# Designing a minibinder for a Rhizobium single-stranded DNA-binding protein

How can a small protein grip a surface that mixes charged, polar and oily groups? Burying oily side chains is favorable, but polar groups that lose their water need new partners. The target here is a single-stranded DNA-binding protein from an unclassified Rhizobium, possibly just one domain of it. Nothing is measured in a lab: every structure and outcome comes from a computer prediction.

Target sequence: MFDKASFEIIGRVGKIKTFDKVVRVSIASNASYKENGEWVDRTNWNEVAIFDRSIRTFVEKNITAGDCVRIVGTLRQNSFERNGETVYTIELAAESFSRQPKKAAAEE

Starting binder, 86 residues: SNSGYEAMLRQALAMMRRFLRENAEKPAKETGKRIIVAVRLWRFNEDGSEEEVEVELSPEEFERLADEVLGDPNADPFAVLRKVKQ

Backbone model:
């Protein structure tokens, strides 16, 4: 049984890679934290997979590197066999994908 | 850290650890097949360059990763991942 596991990412698009039935997008998200009373900036990257055809089309037509986006979806496990090994992966599968206003655009 | 990304990553690690313990361990013992846990990360450096890293972990290496990250809410998952593979 697979539990329902949801994610939300708000961040900036890095790279977009298009394959036959999936679009994979790297997203940079802010992971700043306090250490000894000082903010330390950190950027974390994750790969989000887009299987839905309409979302793939939207991204391919409208989204470029640097865009600020909000992505909601589910964590899902996948597996495959090779040469006597069972390989397990976890993927972040997008269910919604939208462009967000940039900070600079909001100031103007 | 209050990044939603790190909370999600911890959730994924917990899910995979539970899955392996409940669903993969017994078949692997019975068949003798090796189990691999693959983690793929994209790193976008500040200079605009991209690194794509795929790390394949044994179940033991994955357990160490999961234990360290899940056992410390302030742990940096990327730093722990690098340590486990060295």
């Amino acid at each position: 049984m697979f539990d329902k596991a949801s994610f939300e990412i708000i961040g900036r698009v890095g790279k977009i890679k298009t394959f036959d039935k999936v679009v994979r997008v790297s997203i940079a998200s802010n992971a700043s934290y306090k250490e000894n009373g000082e903010w330390v900036d950190r950027t974390n990257w994750n790969e989000v997979a887009i299987f839905d055809r309409s979302i793939r089309t939207f991204v391919e037509k409208n989204i470029t590197a640097g865009d600020c986006v909000r992505i909601v979806g589910t964590l899902r496990q996948n597996s495959f066999e090779r040469n006597g090994e069972t390989v397990y992966t976890i993927e972040l599968a997008a269910e919604s994908f939208s462009r967000q206003p940039k900070k600079a655009a909001a100031e103007e | 850290s209050n990044s939603g990304y790190e909370a999600m990553l911890r959730q994924a690690l917990a899910m995979m650890r539970r899955f392996l313990r409940e669903n993969a361990e017994k078949p692997a013992k019975e068949t003798g097949k090796r189990i691999i846990v693959a983690v793929r990360l994209w790193r976008f450096n500040e200079d605009g360059s991209e690194e794509e890293v795929e790390v394949e972990l044994s179940p033991e290496e994955f357990e160490r990763l999961a234990d360290e990250v899940l056992g410390d809410p302030n742990a940096d998952p990327f730093a722990v991942l690098r340590k486990v593979k060295q």

Each variant is built from the best design so far and compared with it. All mutations are in the binder.

## The first strand and the helix

Problem: The model cannot place the starting binder reliably, so its contacts are unknown. What happens on changing arginine 34 to glycine, tryptophan 42 to arginine and phenylalanine 44 to arginine, all in the first strand?

Solution: The variant comes out about level in the prediction and is not kept. Its placement is still uncertain.

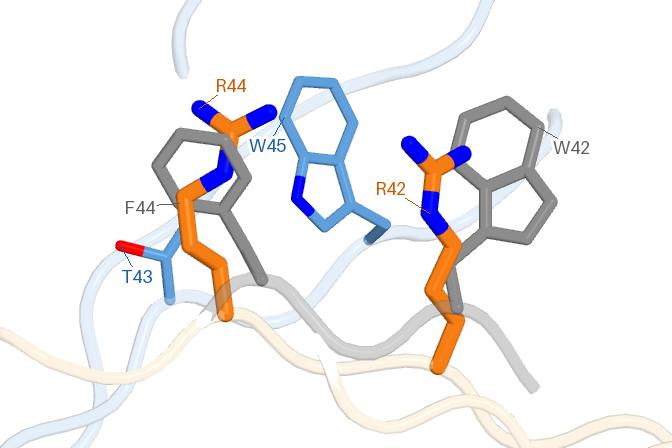
Arginines replacing Trp42 and Phe44 near target Thr43 and Trp45, with the old binder overlaid on the new pose (old side chains gray, new orange, target blue). Dashes in these pictures mark polar contacts in a single prediction; the text goes by what most predictions agree on, which may be fewer bonds.

Problem: What about arginine 43 to alanine, in the same strand?

Solution: This is expected to reduce affinity. With neither design placed reliably, contacts cannot say why.

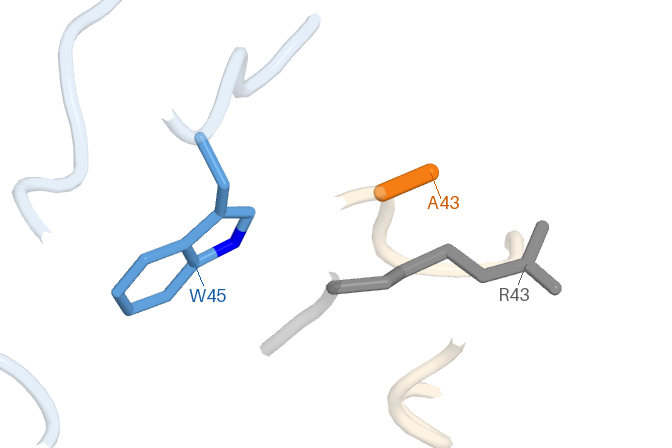
Arginine 43 to alanine, with target Trp45.

Problem: How do phenylalanine 19 to valine in the helix, valine 37 to isoleucine in the strand and aspartate 76 to proline in a loop fare together?

Solution: They come out behind in the prediction, again without a trustworthy pose.

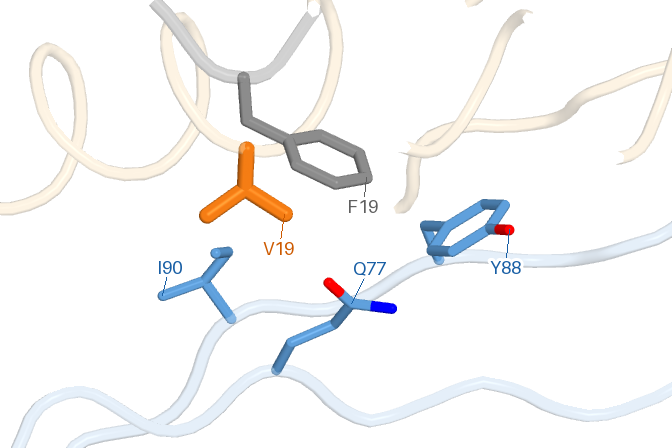
Phenylalanine 19 to valine, with target Gln77, Tyr88 and Ile90.

Problem: What follows from asparagine 2 to glycine in the opening loop, plus glutamine 11 to arginine and alanine 12 to methionine in the helix?

Solution: The variant comes out ahead in the prediction, gains a definite pose and becomes the best design so far. Met12 rests on target Leu75, Ile90 and Leu92. Arg11 meets target Leu75 and hydrogen-bonds to the backbone of target Ser6, while Gly2 grazes target Arg42. Covering an oily patch plausibly helps, though no mutation is tested alone.

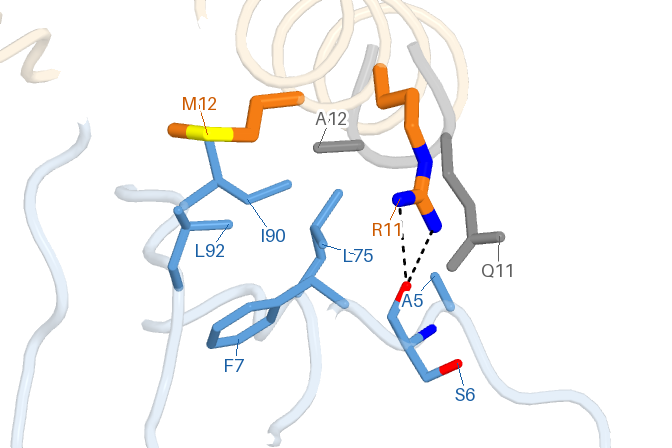
Glutamine 11 to arginine and alanine 12 to methionine, with target Ser6, Leu75, Ile90 and Leu92.

## The strand pairing and the helix face

Problem: Binder Ile36 lies against target Glu85 and Val87 and pairs its backbone with target Thr86 and Tyr88. Binder Trp42 and Phe44 touch target Ser26 and Trp45, respectively. What do isoleucine 36 to histidine, tryptophan 42 to tyrosine and phenylalanine 44 to glutamine do?

Solution: They are expected to reduce affinity, and the pose becomes uncertain. All three make the strand more polar, which may weaken its packing.

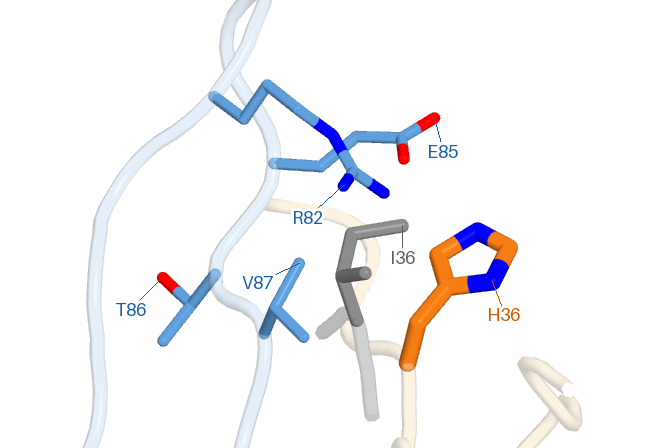
Isoleucine 36 to histidine, with target Glu85, Thr86 and Val87.

Problem: Binder Ser1 has no steady partner, Arg11 contacts target Ser6 and Leu75, and Phe19 leans on target Gln77 and Tyr88. How do serine 1 to proline, arginine 11 to lysine and phenylalanine 19 to methionine compare?

Solution: The variant falls behind in the prediction and cannot be placed with confidence. Losing the ring against target Tyr88 is one possible cause.

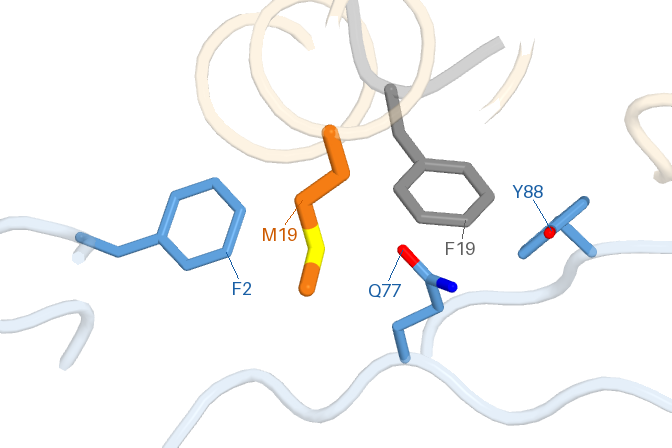
Phenylalanine 19 to methionine, with target Gln77 and Tyr88.

Problem: Binder Pro27, in the helix, has no lasting target contact. What if arginine 11 to lysine is paired with proline 27 to glutamate?

Solution: This is expected to enhance affinity greatly, and both mutations are carried forward. Lys11 keeps target Leu75 but loses the hydrogen bond, and Glu27 only brushes target Tyr88. Farther away, binder Tyr5 gains a hydrogen bond to target Asn46 and packing on Glu47 and Leu92. The helix may be better seated, though the credit cannot be divided.

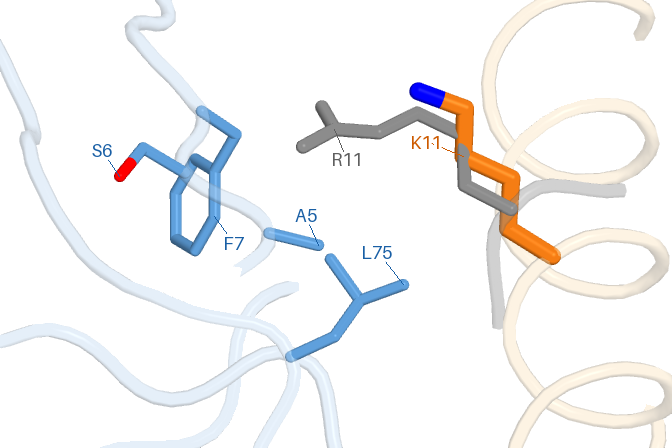
Arginine 11 to lysine, with target Ser6 and Leu75.

Problem: Binder Tyr5 hydrogen-bonds through its backbone to target Trp45 and Asn46 and nestles against Asn46, Glu47 and Leu92. What is the effect of tyrosine 5 to glutamate?

Solution: It comes out far behind in the prediction. Glu5 merely skims target Ser29, Ala31 and Asn44. Binder Trp42 loses its hold on target Trp45, Asn46 and Glu47, although the helix gains some oily contacts. The ring probably anchors this end, where an acid could also be repelled by target Glu47.

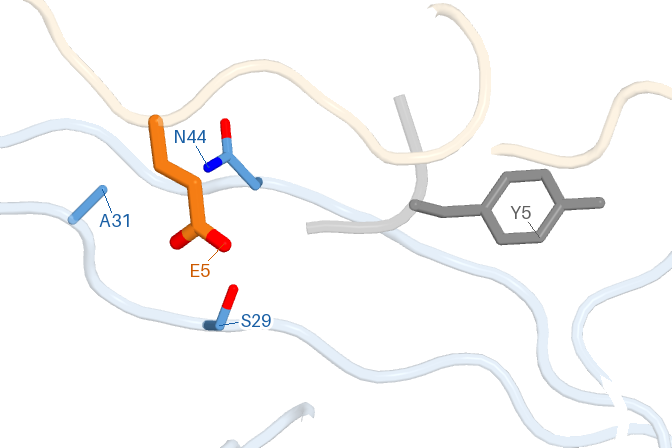
Tyrosine 5 to glutamate near target Ser29, Ala31 and Asn44, with the old binder overlaid on the new pose.

Problem: Binder Met16 covers target Tyr88, Thr89 and Ile90. Binder Arg40 forms a salt bridge with target Glu47 and touches Arg24, despite the positive charges on target Arg24 and Lys17. What about methionine 16 to tyrosine with arginine 40 to histidine?

Solution: A large drop in affinity is predicted, and no reliable pose remains. A rigid ring may not fit where methionine bends, and histidine probably cannot sustain the bridge.

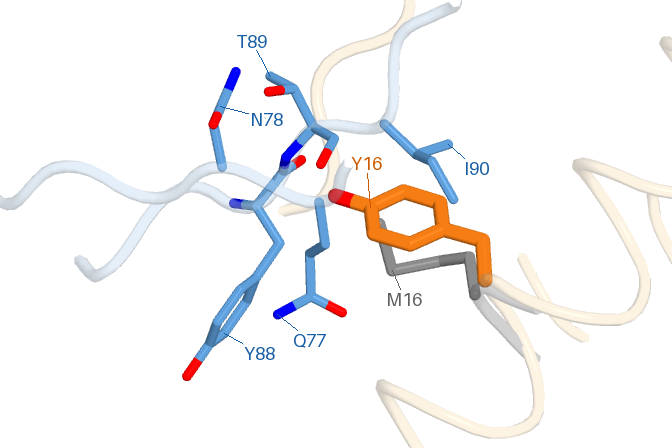
Methionine 16 to tyrosine near target Tyr88, Thr89 and Ile90, with the variant overlaid on the earlier pose.

Problem: Binder Glu27 just reaches target Tyr88. How does glutamate 27 to leucine fare?

Solution: It lands far behind in the prediction. Leu27 touches target Tyr88 just as lightly, and binder Met8 gains target Phe7, but binder Tyr5 loses its hydrogen bonds and its packing on target Glu47. The local contacts do not explain this; position 27 may influence how the whole helix sits.

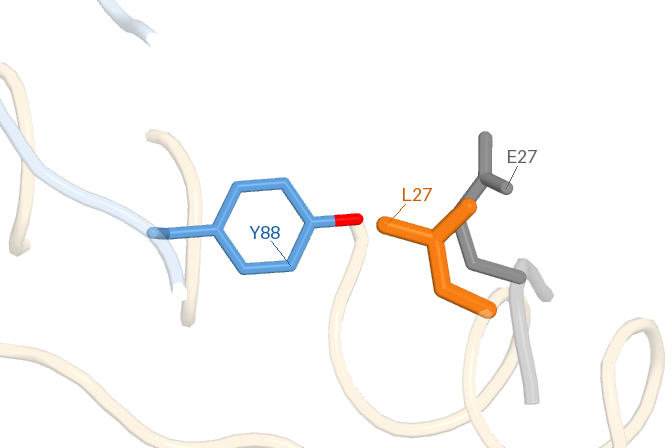
Glutamate 27 to leucine, with target Tyr88.

## The loop before the first strand

Problem: Binder Lys33 lies along target Glu81, Gly84 and Glu85, forming a salt bridge with Glu81. Binder Glu22 grazes target Met1, and Ala38 pairs its backbone with target Tyr88. What follows from glutamate 22 to phenylalanine, lysine 33 to alanine and alanine 38 to isoleucine?

Solution: The variant is expected to reduce affinity sharply and has no dependable pose. The bridge is necessarily gone, and isoleucine may crowd the paired strands.

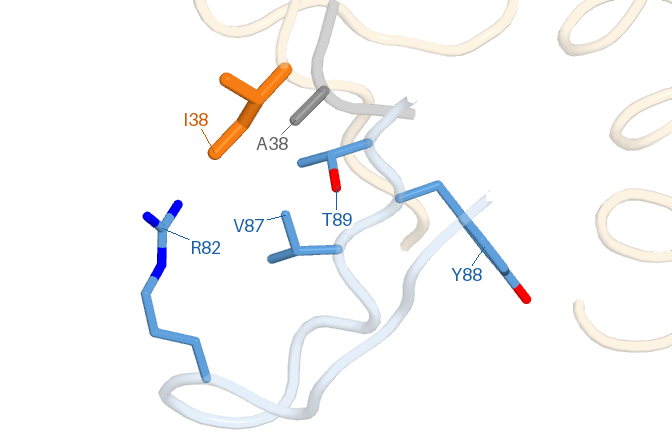
Alanine 38 to isoleucine, with target Val87, Tyr88 and Thr89.

Problem: With binder Phe19 on target Gln77 and Tyr88, and Lys33 bridging to target Glu81, what do phenylalanine 19 to leucine and lysine 33 to tyrosine do?

Solution: They come out far behind in the prediction, with uncertain placement. Removing either the ring at 19 or the charge at 33 could be responsible.

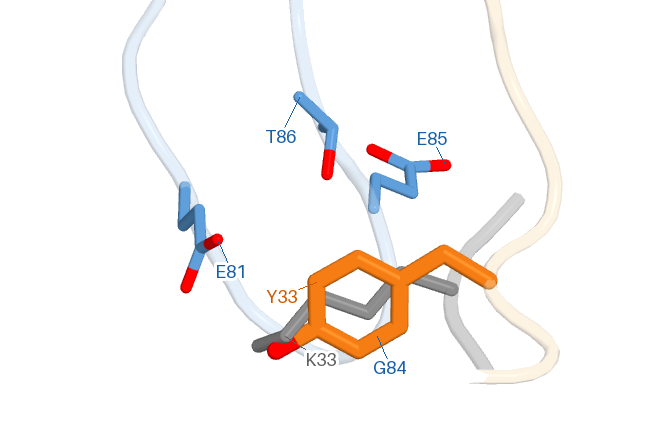
Lysine 33 to tyrosine near target Glu81 and Glu85, with the variant overlaid on the earlier pose.

Problem: Binder Met12 now sits on target Leu75, Ile90 and Glu91, while Tyr5 and Lys33 retain their partners. What about tyrosine 5 to phenylalanine, methionine 12 to isoleucine and lysine 33 to glutamate?

Solution: Predicted affinity falls steeply, and the pose is no longer reliable. An acid beside two target glutamates is a likely liability, but the other mutations may contribute.

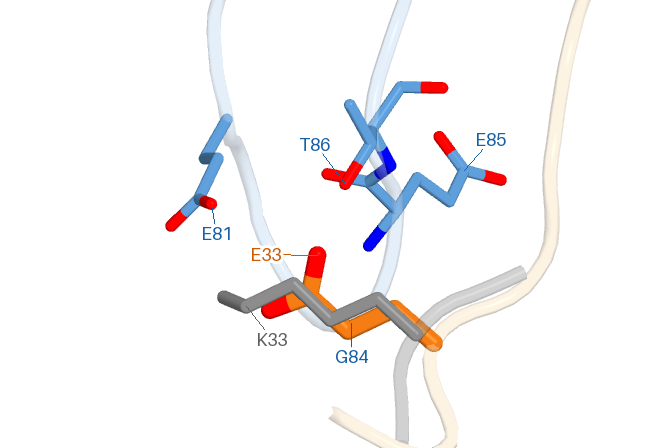
Lysine 33 to glutamate near target Glu81 and Glu85, with the variant overlaid on the earlier pose.

Problem: Binder Ile35 rests on target Tyr88, near the Lys33 bridge. How do lysine 33 to arginine and isoleucine 35 to valine compare?

Solution: The pair comes out far behind in the prediction. Both new residues keep the old contacts, so these offer no explanation. Elsewhere, amid a few gains, binder Tyr5 loses target Asn46's hydrogen bond and Leu92, and binder Trp42 leaves target Asn46. Matching charge and oiliness is apparently not enough.

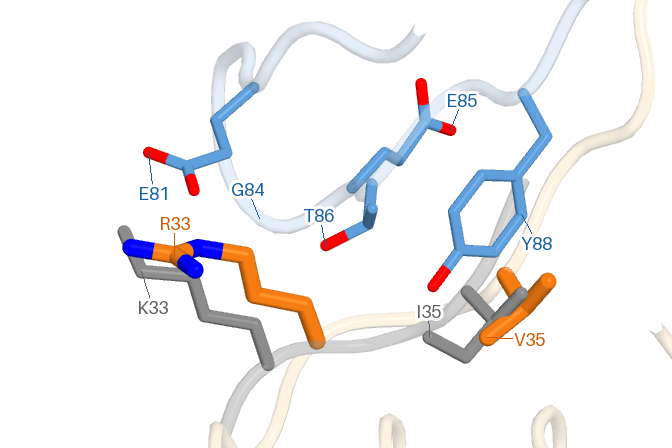
Lysine 33 to arginine and isoleucine 35 to valine, with target Glu81, Glu85 and Tyr88.

## Around the rim of the interface

Problem: Binder Glu56, in the second strand, forms a salt bridge with target Arg82. What does glutamate 56 to alanine do?

Solution: It is expected to reduce affinity greatly. Ala56 has no steady partner, and distant binder Tyr5 loses its links to target Trp45, Glu47 and Leu92. The bridge may help fix the binder's orientation.

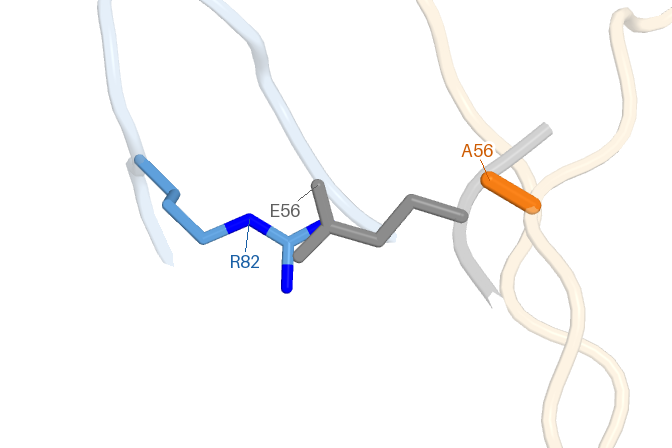
Glutamate 56 to alanine, with target Arg82.

Problem: Binder Gly2 lightly touches target Trp45. What is the effect of glycine 2 to methionine?

Solution: The variant trails in the prediction. Met2 finds no lasting partner, so it may cost glycine's flexibility and give nothing back.

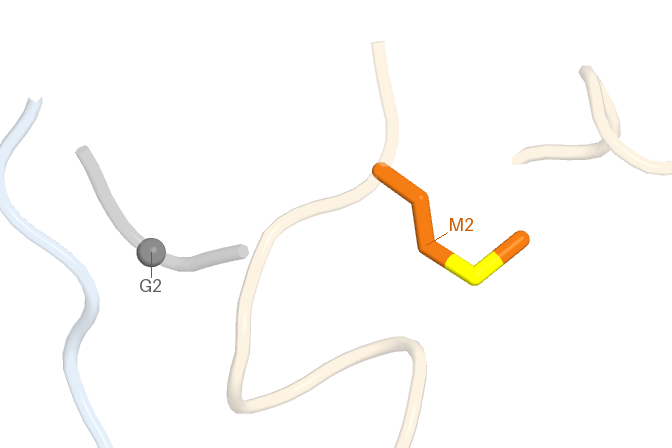
Glycine 2 to methionine, with the old binder overlaid on the new pose and no target residue close enough to draw.

Problem: Binder Phe44 lies against target Trp45. What about phenylalanine 44 to methionine?

Solution: This is expected to enhance affinity and becomes the best design so far. Met44 keeps the contact, and binder Met15 gains target Ala5. A flexible, oily chain may settle against the tryptophan more easily than a ring.

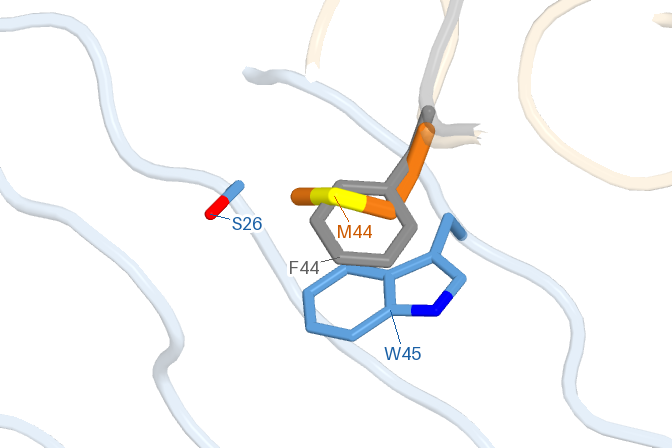
Phenylalanine 44 to methionine, with target Ser26 and Trp45.

Problem: Binder Arg34 pairs its backbone with target Gly84 and Thr86 and forms a salt bridge with Glu85. Binder Ile35 touches target Tyr88. Binder Trp42 spans target Ser26, Trp45, Asn46 and Glu47, hydrogen-bonding to the last. How do arginine 34 to serine, isoleucine 35 to alanine and tryptophan 42 to leucine fare?

Solution: They finish far behind in the prediction, without a settled pose. Shrinking three interface side chains probably removes too much packing.

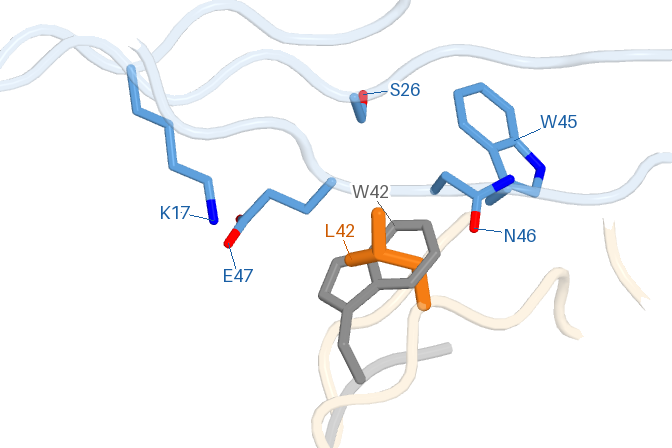
Tryptophan 42 to leucine, with target Ser26, Trp45, Asn46 and Glu47.

Problem: In the helix, binder Met8 touches target Leu92 and Asn23 has no steady partner. What if methionine 8 to tryptophan and asparagine 23 to tryptophan accompany arginine 34 to serine?

Solution: Predicted affinity is about unchanged, and the variant is not kept. Trp8 adds target Phe7, Leu75 and a hydrogen bond to Asn46, while Trp23 reaches target Phe2. Ser34 keeps the backbone pairing but loses the bridge, and binder Met15 leaves target Ala5. Gains and losses may cancel.

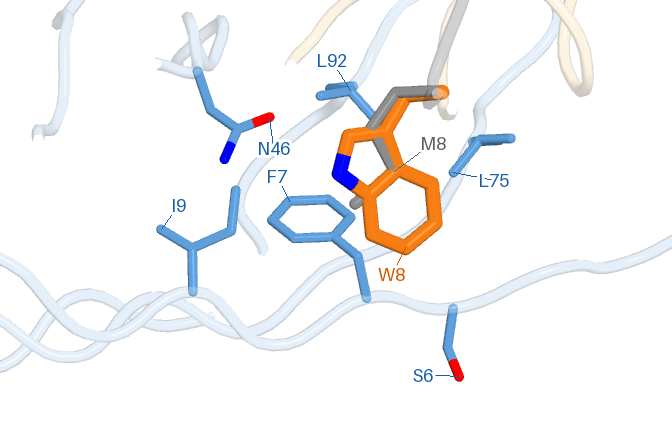
Methionine 8 to tryptophan, with target Phe7, Asn46, Leu75 and Leu92.

## What this target wants

The best design overall carries Gly2, Lys11, Met12, Glu27 and Met44. It comes out far ahead of the start in the prediction, with a confidently modelled interface.

Final binder: SGSGYEAMLRKMLAMMRRFLRENAEKEAKETGKRIIVAVRLWRMNEDGSEEEVEVELSPEEFERLADEVLGDPNADPFAVLRKVKQ

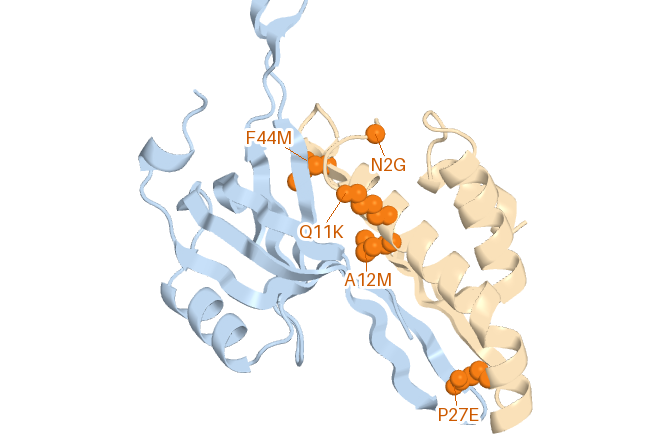
The final complex, with the target pale blue, the binder pale orange and side chains that differ from the start as orange spheres.

The predictions favor a binder strand whose residues 34, 36 and 38 pair with the target backbone from Gly84 to Tyr88. Beside it, helix methionines 8, 12, 15 and 16 cover the patch around target Leu75, Ile90 and Leu92. Binder Phe19 and Ile35 pack against target Tyr88, and Glu27 hydrogen-bonds to it. Around target Trp45 to Glu47, the favored arrangement is aromatic Tyr5 and Trp42 with flexible Met44.

Opposite charges line the rim: binder Glu56 meets target Arg82, Lys33 meets target Glu81, Arg40 meets target Glu47, Arg18 meets target Asp3, and Glu50 and Glu52 meet target Lys17.

Single mutations argue against glutamate at 5, leucine at 27, alanine at 56 and methionine at 2. Combined mutations suggest, less firmly, keeping Phe19, Lys33, Ile35 and Trp42. The side chain at 34 looks more negotiable, provided its backbone pairing survives.